Researcher: The target is a DUF1904 family protein from a Chloroflexota bacterium: MLDWRVTATLSDMIFAEFYGPASLFADTRSTLAERIASVLHARPQDIVIRRVEAESDYPGTEIWVELSSEEQLARHGRDLARQITSAIQPQFEGDVWVLYRIVPLDRVFLNGEPRRRGAATLN

The starting minibinder is: QSKYDELTPEQKKEYKSMEKQKKKYFKILKSAFDNGIDAKDAKGSDEIEKFMDAYDAFEDEYLR

In silico complex, binder last:
Amino acid sequence: MLDWRVTATLSDMIFAEFYGPASLFADTRSTLAERIASVLHARPQDIVIRRVEAESDYPGTEIWVELSSEEQLARHGRDLARQITSAIQPQFEGDVWVLYRIVPLDRVFLNGEPRRRGAATLN
Amino acid sequence: QSKYDELTPEQKKEYKSMEKQKKKYFKILKSAFDNGIDAKDAKGSDEIEKFMDAYDAFEDEYLR
């Protein structure tokens, strides 16, 4: 009953975007999912990484990770940036950028329903 | 939010107390972050991490 939910209710899905070569993404995607999951205390299958095709005049690789709060950023952001970078750099000699977006859980909807009701409104 | 309203008076009091403690710990974490210090290396990091895990568990069980 509670054992499958004791620690797994922090996030159903964690989204990230990858801007870089398709071959690099193919070679690193599973490692990225494992690292993001490990740092954020989630399961790798709950990490969604989408490669975004974009024209760019900058040859670096750019990874965006969606976090749920400034607290999550402060707790994990530096370590996560290092872990993402270390997953990419063995196979890529350019710059690796890691950036964050904060989307509070009460602003996340699945099939029209909110994933978490306004915990921030309890202040 | 209807889940918060379903808490007992004791649980509401406990949650408000945890919110205050979370804000204190967040200031420590934010300061470490701004100064290039990993959260695990911040002063009191073990206590902070245990508290944050407990806070997250409370929210997930009672306020999800």

Every structure and binding outcome here is predicted, not measured.

The first variant has Q1N, F33S, A39Y and R64F. Binder F33 rests on target L73, A74 and R78, A39 meets R75, and both chain ends graze the target. Is predicted binding better?

Modeller: No, worse, with no reliable placement. Losing the F33 ring may matter, but four simultaneous mutations obscure the cause.

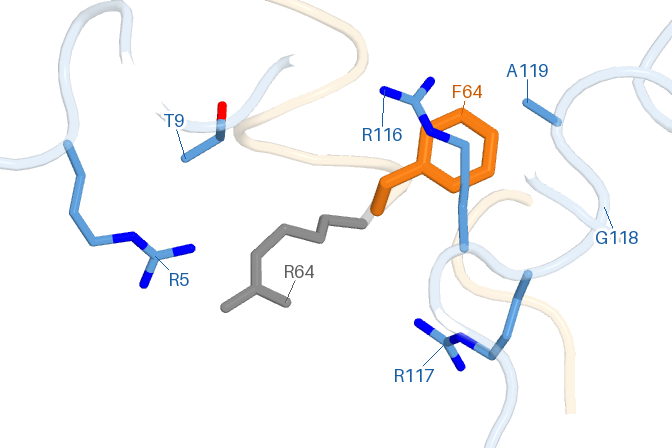
R64F overlaid on the earlier pose near target T9 and R117, with old side chains gray, new ones orange and target residues blue. Dashes in these pictures mark polar contacts in a single prediction; the text follows the consensus of the predictions, so the two can differ.

Researcher: Binder M52 lies against target R75, and D56 forms a salt bridge with it. Do M52Y and D56E push predicted affinity up or down?

Modeller: Up, so this becomes the baseline. Y52 covers both E71 and R75, and E56 keeps the bridge, though binder D53 loses its own. A broader ring and a longer acid may both suit that arginine.

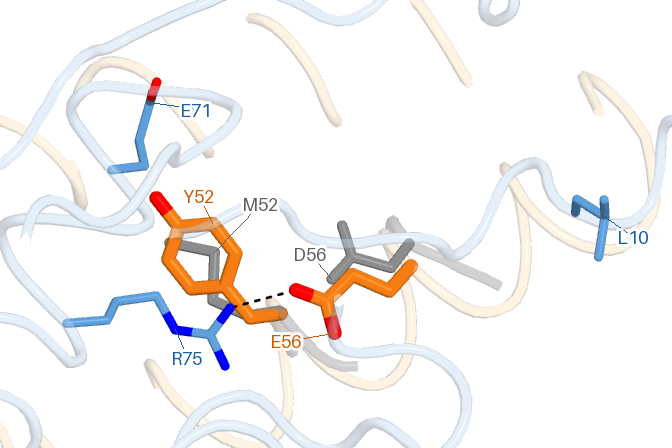
M52Y and D56E beside target E71 and R75.

Researcher: Next come Y4W, F33Y, D38Q and Y52S. Y4 touches target L122, F33 the L73–R78 stretch, D38 pairs with R78 and R82, and Y52 covers E71 and R75. Does the modelled grip weaken or strengthen?

Modeller: It weakens greatly, leaving no dependable pose. Removing both a ring and a charge may be too costly.

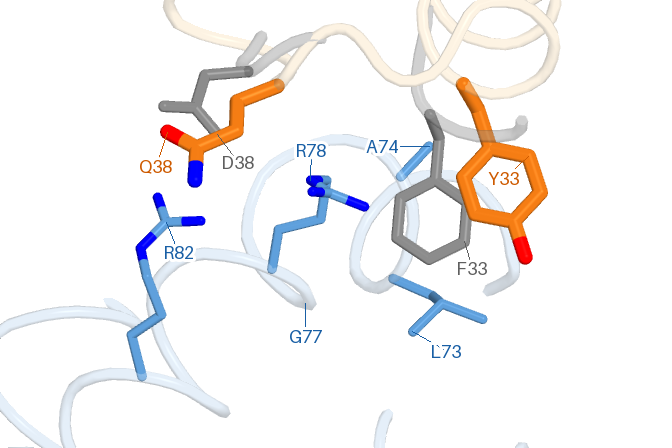
F33Y and D38Q overlaid on the earlier pose near target L73, R78 and R82.

Researcher: Is predicted binding better after S2T, Q11R, K23W and F33W? Of these, only F33 makes substantial contact, with target L73, A74, G77 and R78.

Modeller: Better, yes, and all four enter the baseline. W33 keeps those contacts and adds a backbone hydrogen bond with R78, although binder D38 loses its bridge there. The other three make no steady contact, so tryptophan is the likeliest contributor, without being isolated.

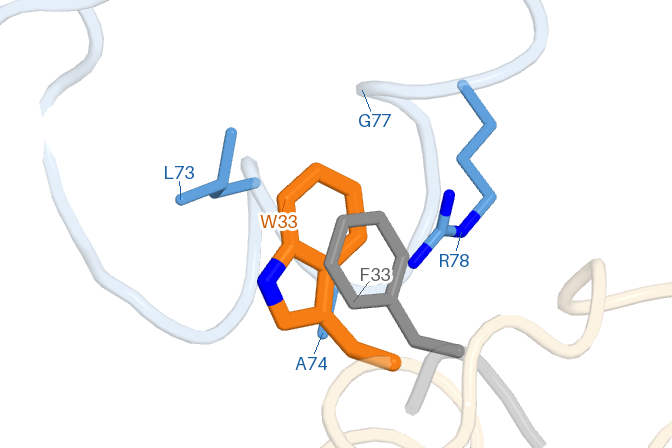
F33W against target L73, A74, G77 and R78.

Researcher: Binder E56 bridges to target R75 and hydrogen-bonds to H41. Which way does E56D move predicted affinity?

Modeller: Down. The pose shifts, and D56 retains R75 but misses H41. Glutamate's extra carbon probably supplies useful reach.

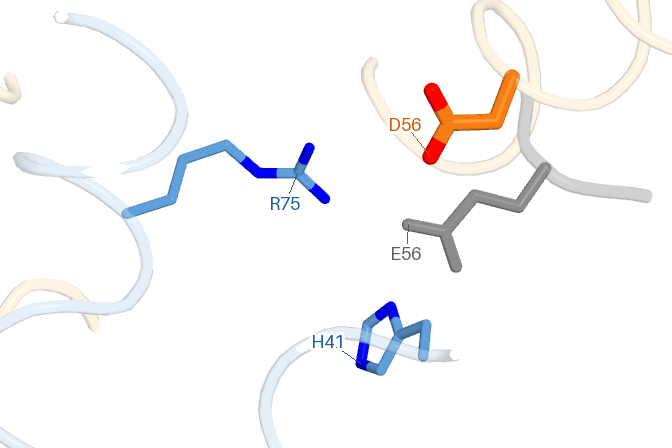
E56D near target H41 and R75.

Researcher: K24, in the binder's first helix, has no steady target contact. Does K24P loosen or tighten the modelled grip?

Modeller: It tightens it greatly, giving a new baseline. P24 makes no contact either, but the pose moves. Binder D5 now bridges to target R117, D53 regains R75, and E59 settles against R116, while K22 loses its hold on E71 and W33 leaves A74. Proline often bends helices, so it may reposition the binding surfaces indirectly.

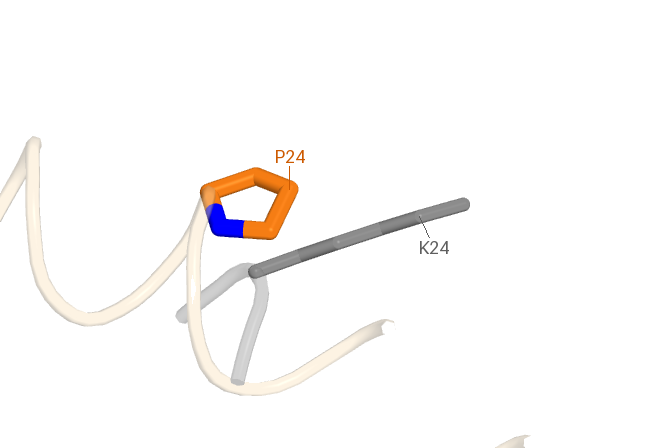
K24P, with no target residue close enough to draw.

Researcher: Binder F26 sits against target E70 and E71. Does F26Y improve predicted binding?

Modeller: No, it's far worse. The pose shifts, Y26 also reaches A74, and binder K22 bridges to E71 again. Those added contacts don't explain the loss; perhaps the hydroxyl is hard to accommodate.

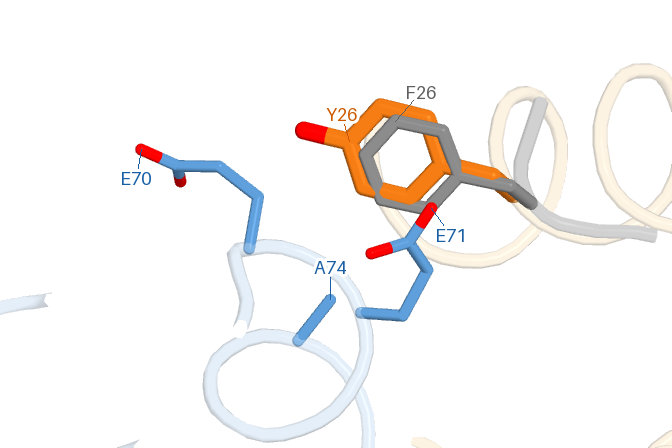
F26Y beside target E70, E71 and A74.

Researcher: Now E49Q, D53N, L63M and R64Y. E49 grazes target H41 and R75, D53 bridges to R75, and R64 to D12. L63 touches R116 and L122 and shares a backbone hydrogen bond with R117. Does predicted affinity rise or fall?

Modeller: It falls sharply. Q49 and N53 hydrogen-bond to R75, M63 touches R117 and L122 without the backbone bond, and Y64 leans on R116. Neutral replacements sacrifice two salt bridges, a plausible cause.

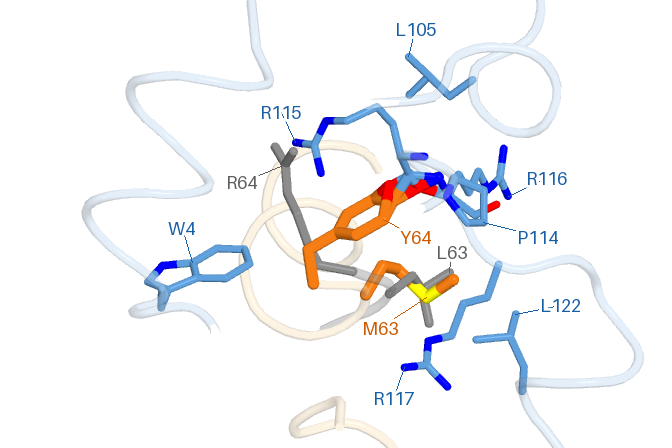
R64Y and L63M near target R116, R117 and L122.

Researcher: Binder R64 pairs with target D12 but also lies near positive R115. Does R64E weaken or strengthen the computed hold?

Modeller: It weakens it greatly. E64 puts a negative charge beside D12, and binder L63 loses its backbone bond. E49 gains a bridge to R75, yet pairing with D12 seems more valuable.

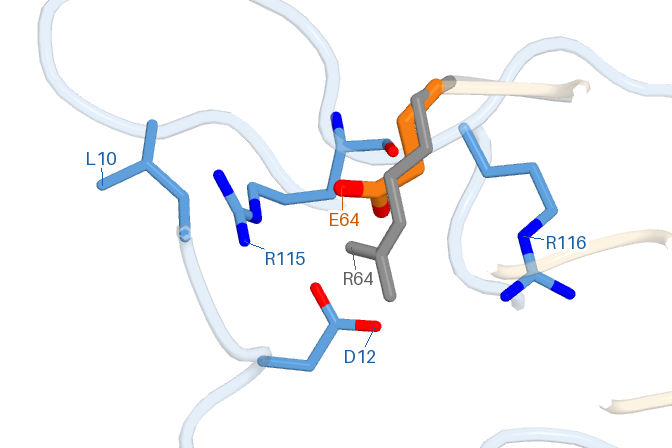
R64E near target D12 and R115.

Researcher: Consider W33M, Y52E, E59L and R64K. W33 and Y52 lie on the target's L73–R78 stretch, E59 pairs with R116, and R64 with D12. Is binding predicted to improve?

Modeller: No, it's much worse, with no trustworthy pose. Two rings and an acid disappear together, so this says little about lysine at 64.

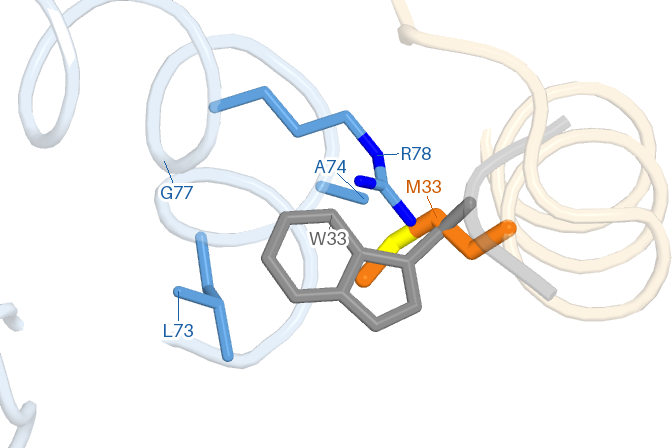
W33M overlaid on the earlier pose near target L73, G77 and R78.

Researcher: What about T2E, K22R, D38E and R64N? T2 hydrogen-bonds to target R117, K22 brushes E71, D38 pairs with R82, and R64 with D12. Is predicted affinity higher or lower?

Modeller: Much lower. In a shifted pose, R22 bridges to E71 and reaches A120 and L122, and E38 keeps R82. But E2 and N64 lack steady contacts, and binder Y4, D5 and D53 lose their partners. Releasing both chain ends probably outweighs the gains.

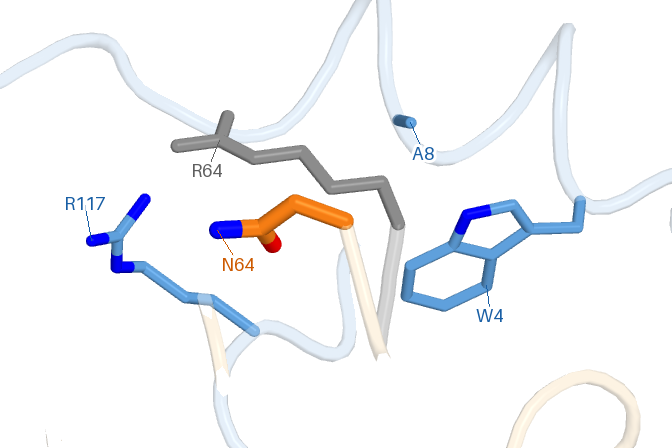
R64N near target W4, A8 and R117, with the old binder overlaid on the new pose.

Researcher: Take K22R with G44N, a loop position without steady target contact. K22 only skims E71. Is the modelled grip weaker or stronger?

Modeller: Weaker. R22 bridges to E71 and N44 makes no steady contact. The pose shifts, giving binder Y52 and E56 new hydrogen bonds but breaking the D5 and D53 bridges. That looks like a poor trade, though losing glycine's flexibility could also contribute.

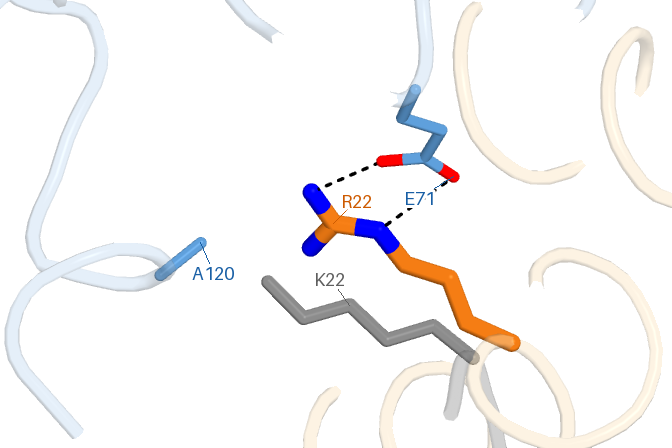
K22R near target E71 and A120.

Researcher: Then T2D, E56D, E59L and L63W. T2 holds target R117, E56 pairs with R75, E59 with R116, and L63 meets R116, R117 and L122. Is predicted binding better?

Modeller: No, far worse. The pose moves, and although D56 keeps R75, D2 scarcely reaches R117 and L59 disengages. W63 touches R116 and G118 without the backbone bond. Losing so much of the hold on this target loop is a likely reason.

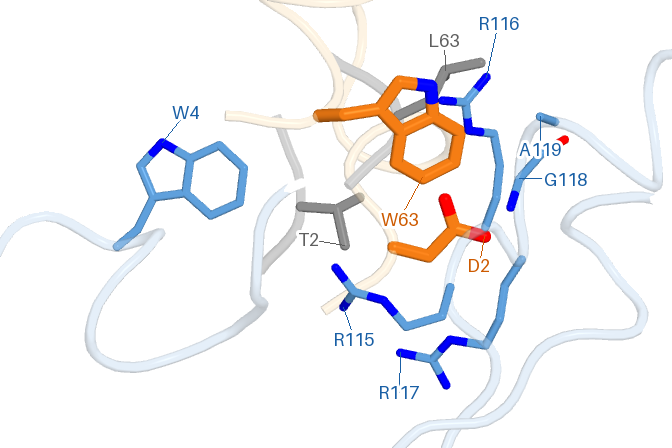
L63W and T2D near target R116, R117 and G118, with the old binder overlaid on the new pose.

Researcher: Does L63R alone, replacing the leucine against target R116 and L122, send predicted affinity up or down?

Modeller: Far down. R63 lies against the similarly charged R116, the L122 contact and backbone bond vanish, and binder D5 loses R117. Repulsion may add to the cost of losing leucine's fit.

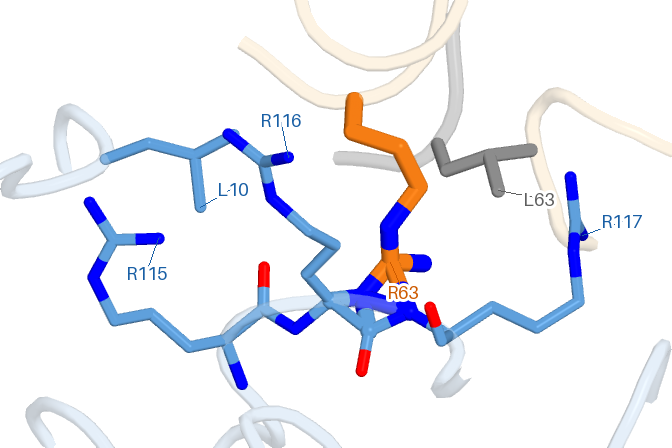
L63R beside target R115, R116 and R117.

Researcher: Next are Q1M, T2S, F26Y and W33F. Q1 has no steady contact, T2 bonds to target R117, F26 touches E70 and E71, and W33 meets L73, G77 and R78. Does the predicted grip slacken or tighten?

Modeller: It slackens considerably, and the pose shifts. M1 grazes R117, both new rings reach A74, and positions 2 and 33 lose their hydrogen bonds, as does L63. F26Y was costly alone, so it may explain much of this.

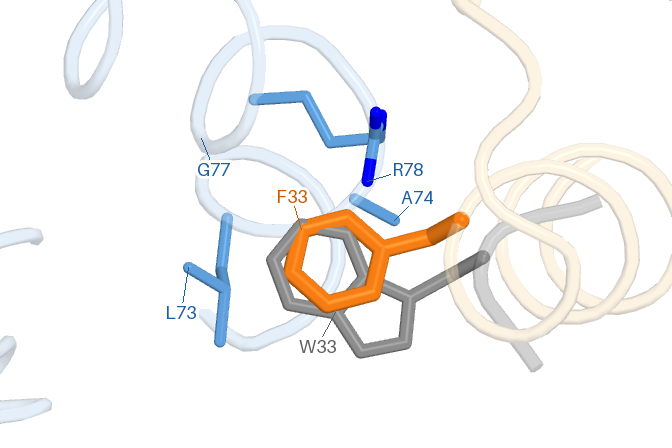
W33F against target L73, A74, G77 and R78.

Researcher: Do L29Y, W33V, A39D and E56D improve predicted binding? L29, A39 and E56 all contact target R75, and W33 lies against L73, G77 and R78.

Modeller: No, it's far worse, and placement is uncertain. Valine probably can't cover tryptophan's patch, and R75's surroundings change at the same time.

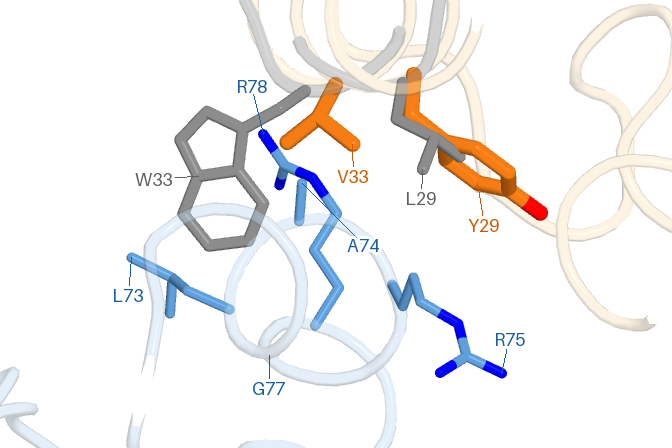
W33V and L29Y overlaid on the earlier pose near target L73, R75 and R78.

Researcher: And F26V, L29G, E49Y and D53Q? F26 touches target E70 and E71, L29 and D53 engage R75, and E49 barely reaches H41 and R75. Does predicted affinity climb or drop?

Modeller: It drops steeply, with no convincing pose. Shrinking two hydrophobic side chains and removing two acids likely strips away both shape and charge complementarity.

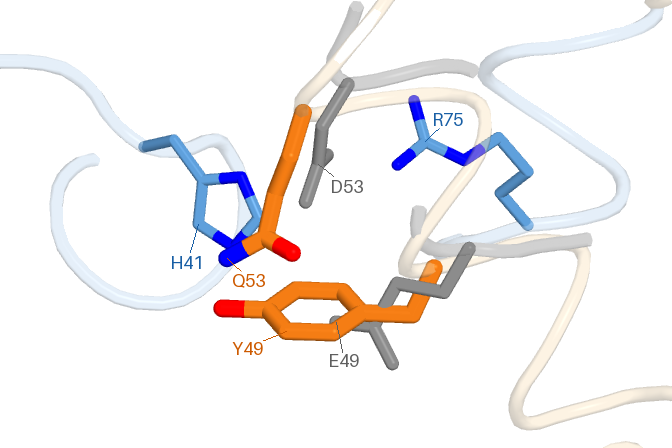
E49Y and D53Q overlaid on the earlier pose near target H41 and R75.

Researcher: Which design is best overall?

Modeller: The K24P baseline, which also carries S2T, Q11R, K23W, F33W, M52Y and D56E. It has a confidently modelled interface and is predicted to bind far better than the start.

Its sequence is: QTKYDELTPERKKEYKSMEKQKWPYFKILKSAWDNGIDAKDAKGSDEIEKFYDAYEAFEDEYLR

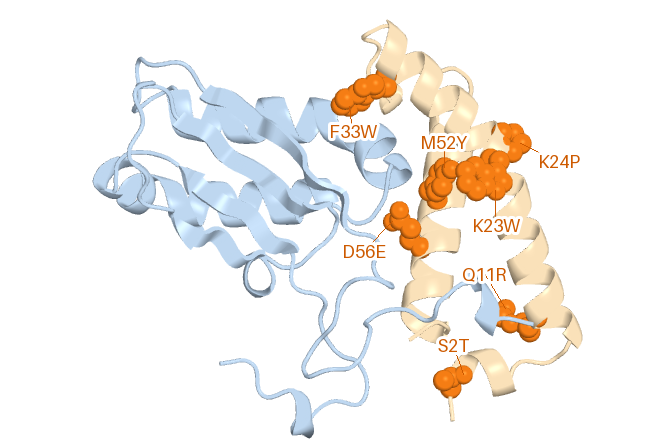
The final complex, with target pale blue, binder pale orange and mutated side chains as orange spheres.

Researcher: What does this target want from a binder?

Modeller: The predictions favor hydrophobic and aromatic cover over target E70–R78, from binder F26, L29, W33, A39 and Y52. Acids meet the target's arginines: D53 and E56 at R75, D38 at R82, E59 and D60 at R116, and D5 at R117. The binder's ends hold the R116–L122 loop through T2, Y4 and L63, while positive R64 pairs with D12. Proline at 24 appears to help indirectly.

The clearest things to avoid, each predicted to hurt on its own, are tyrosine at 26, the shorter acid at 56, arginine at 63 and glutamate at 64. Variants that shrink the rings or neutralize the acids also fare poorly, though only combinations were tried.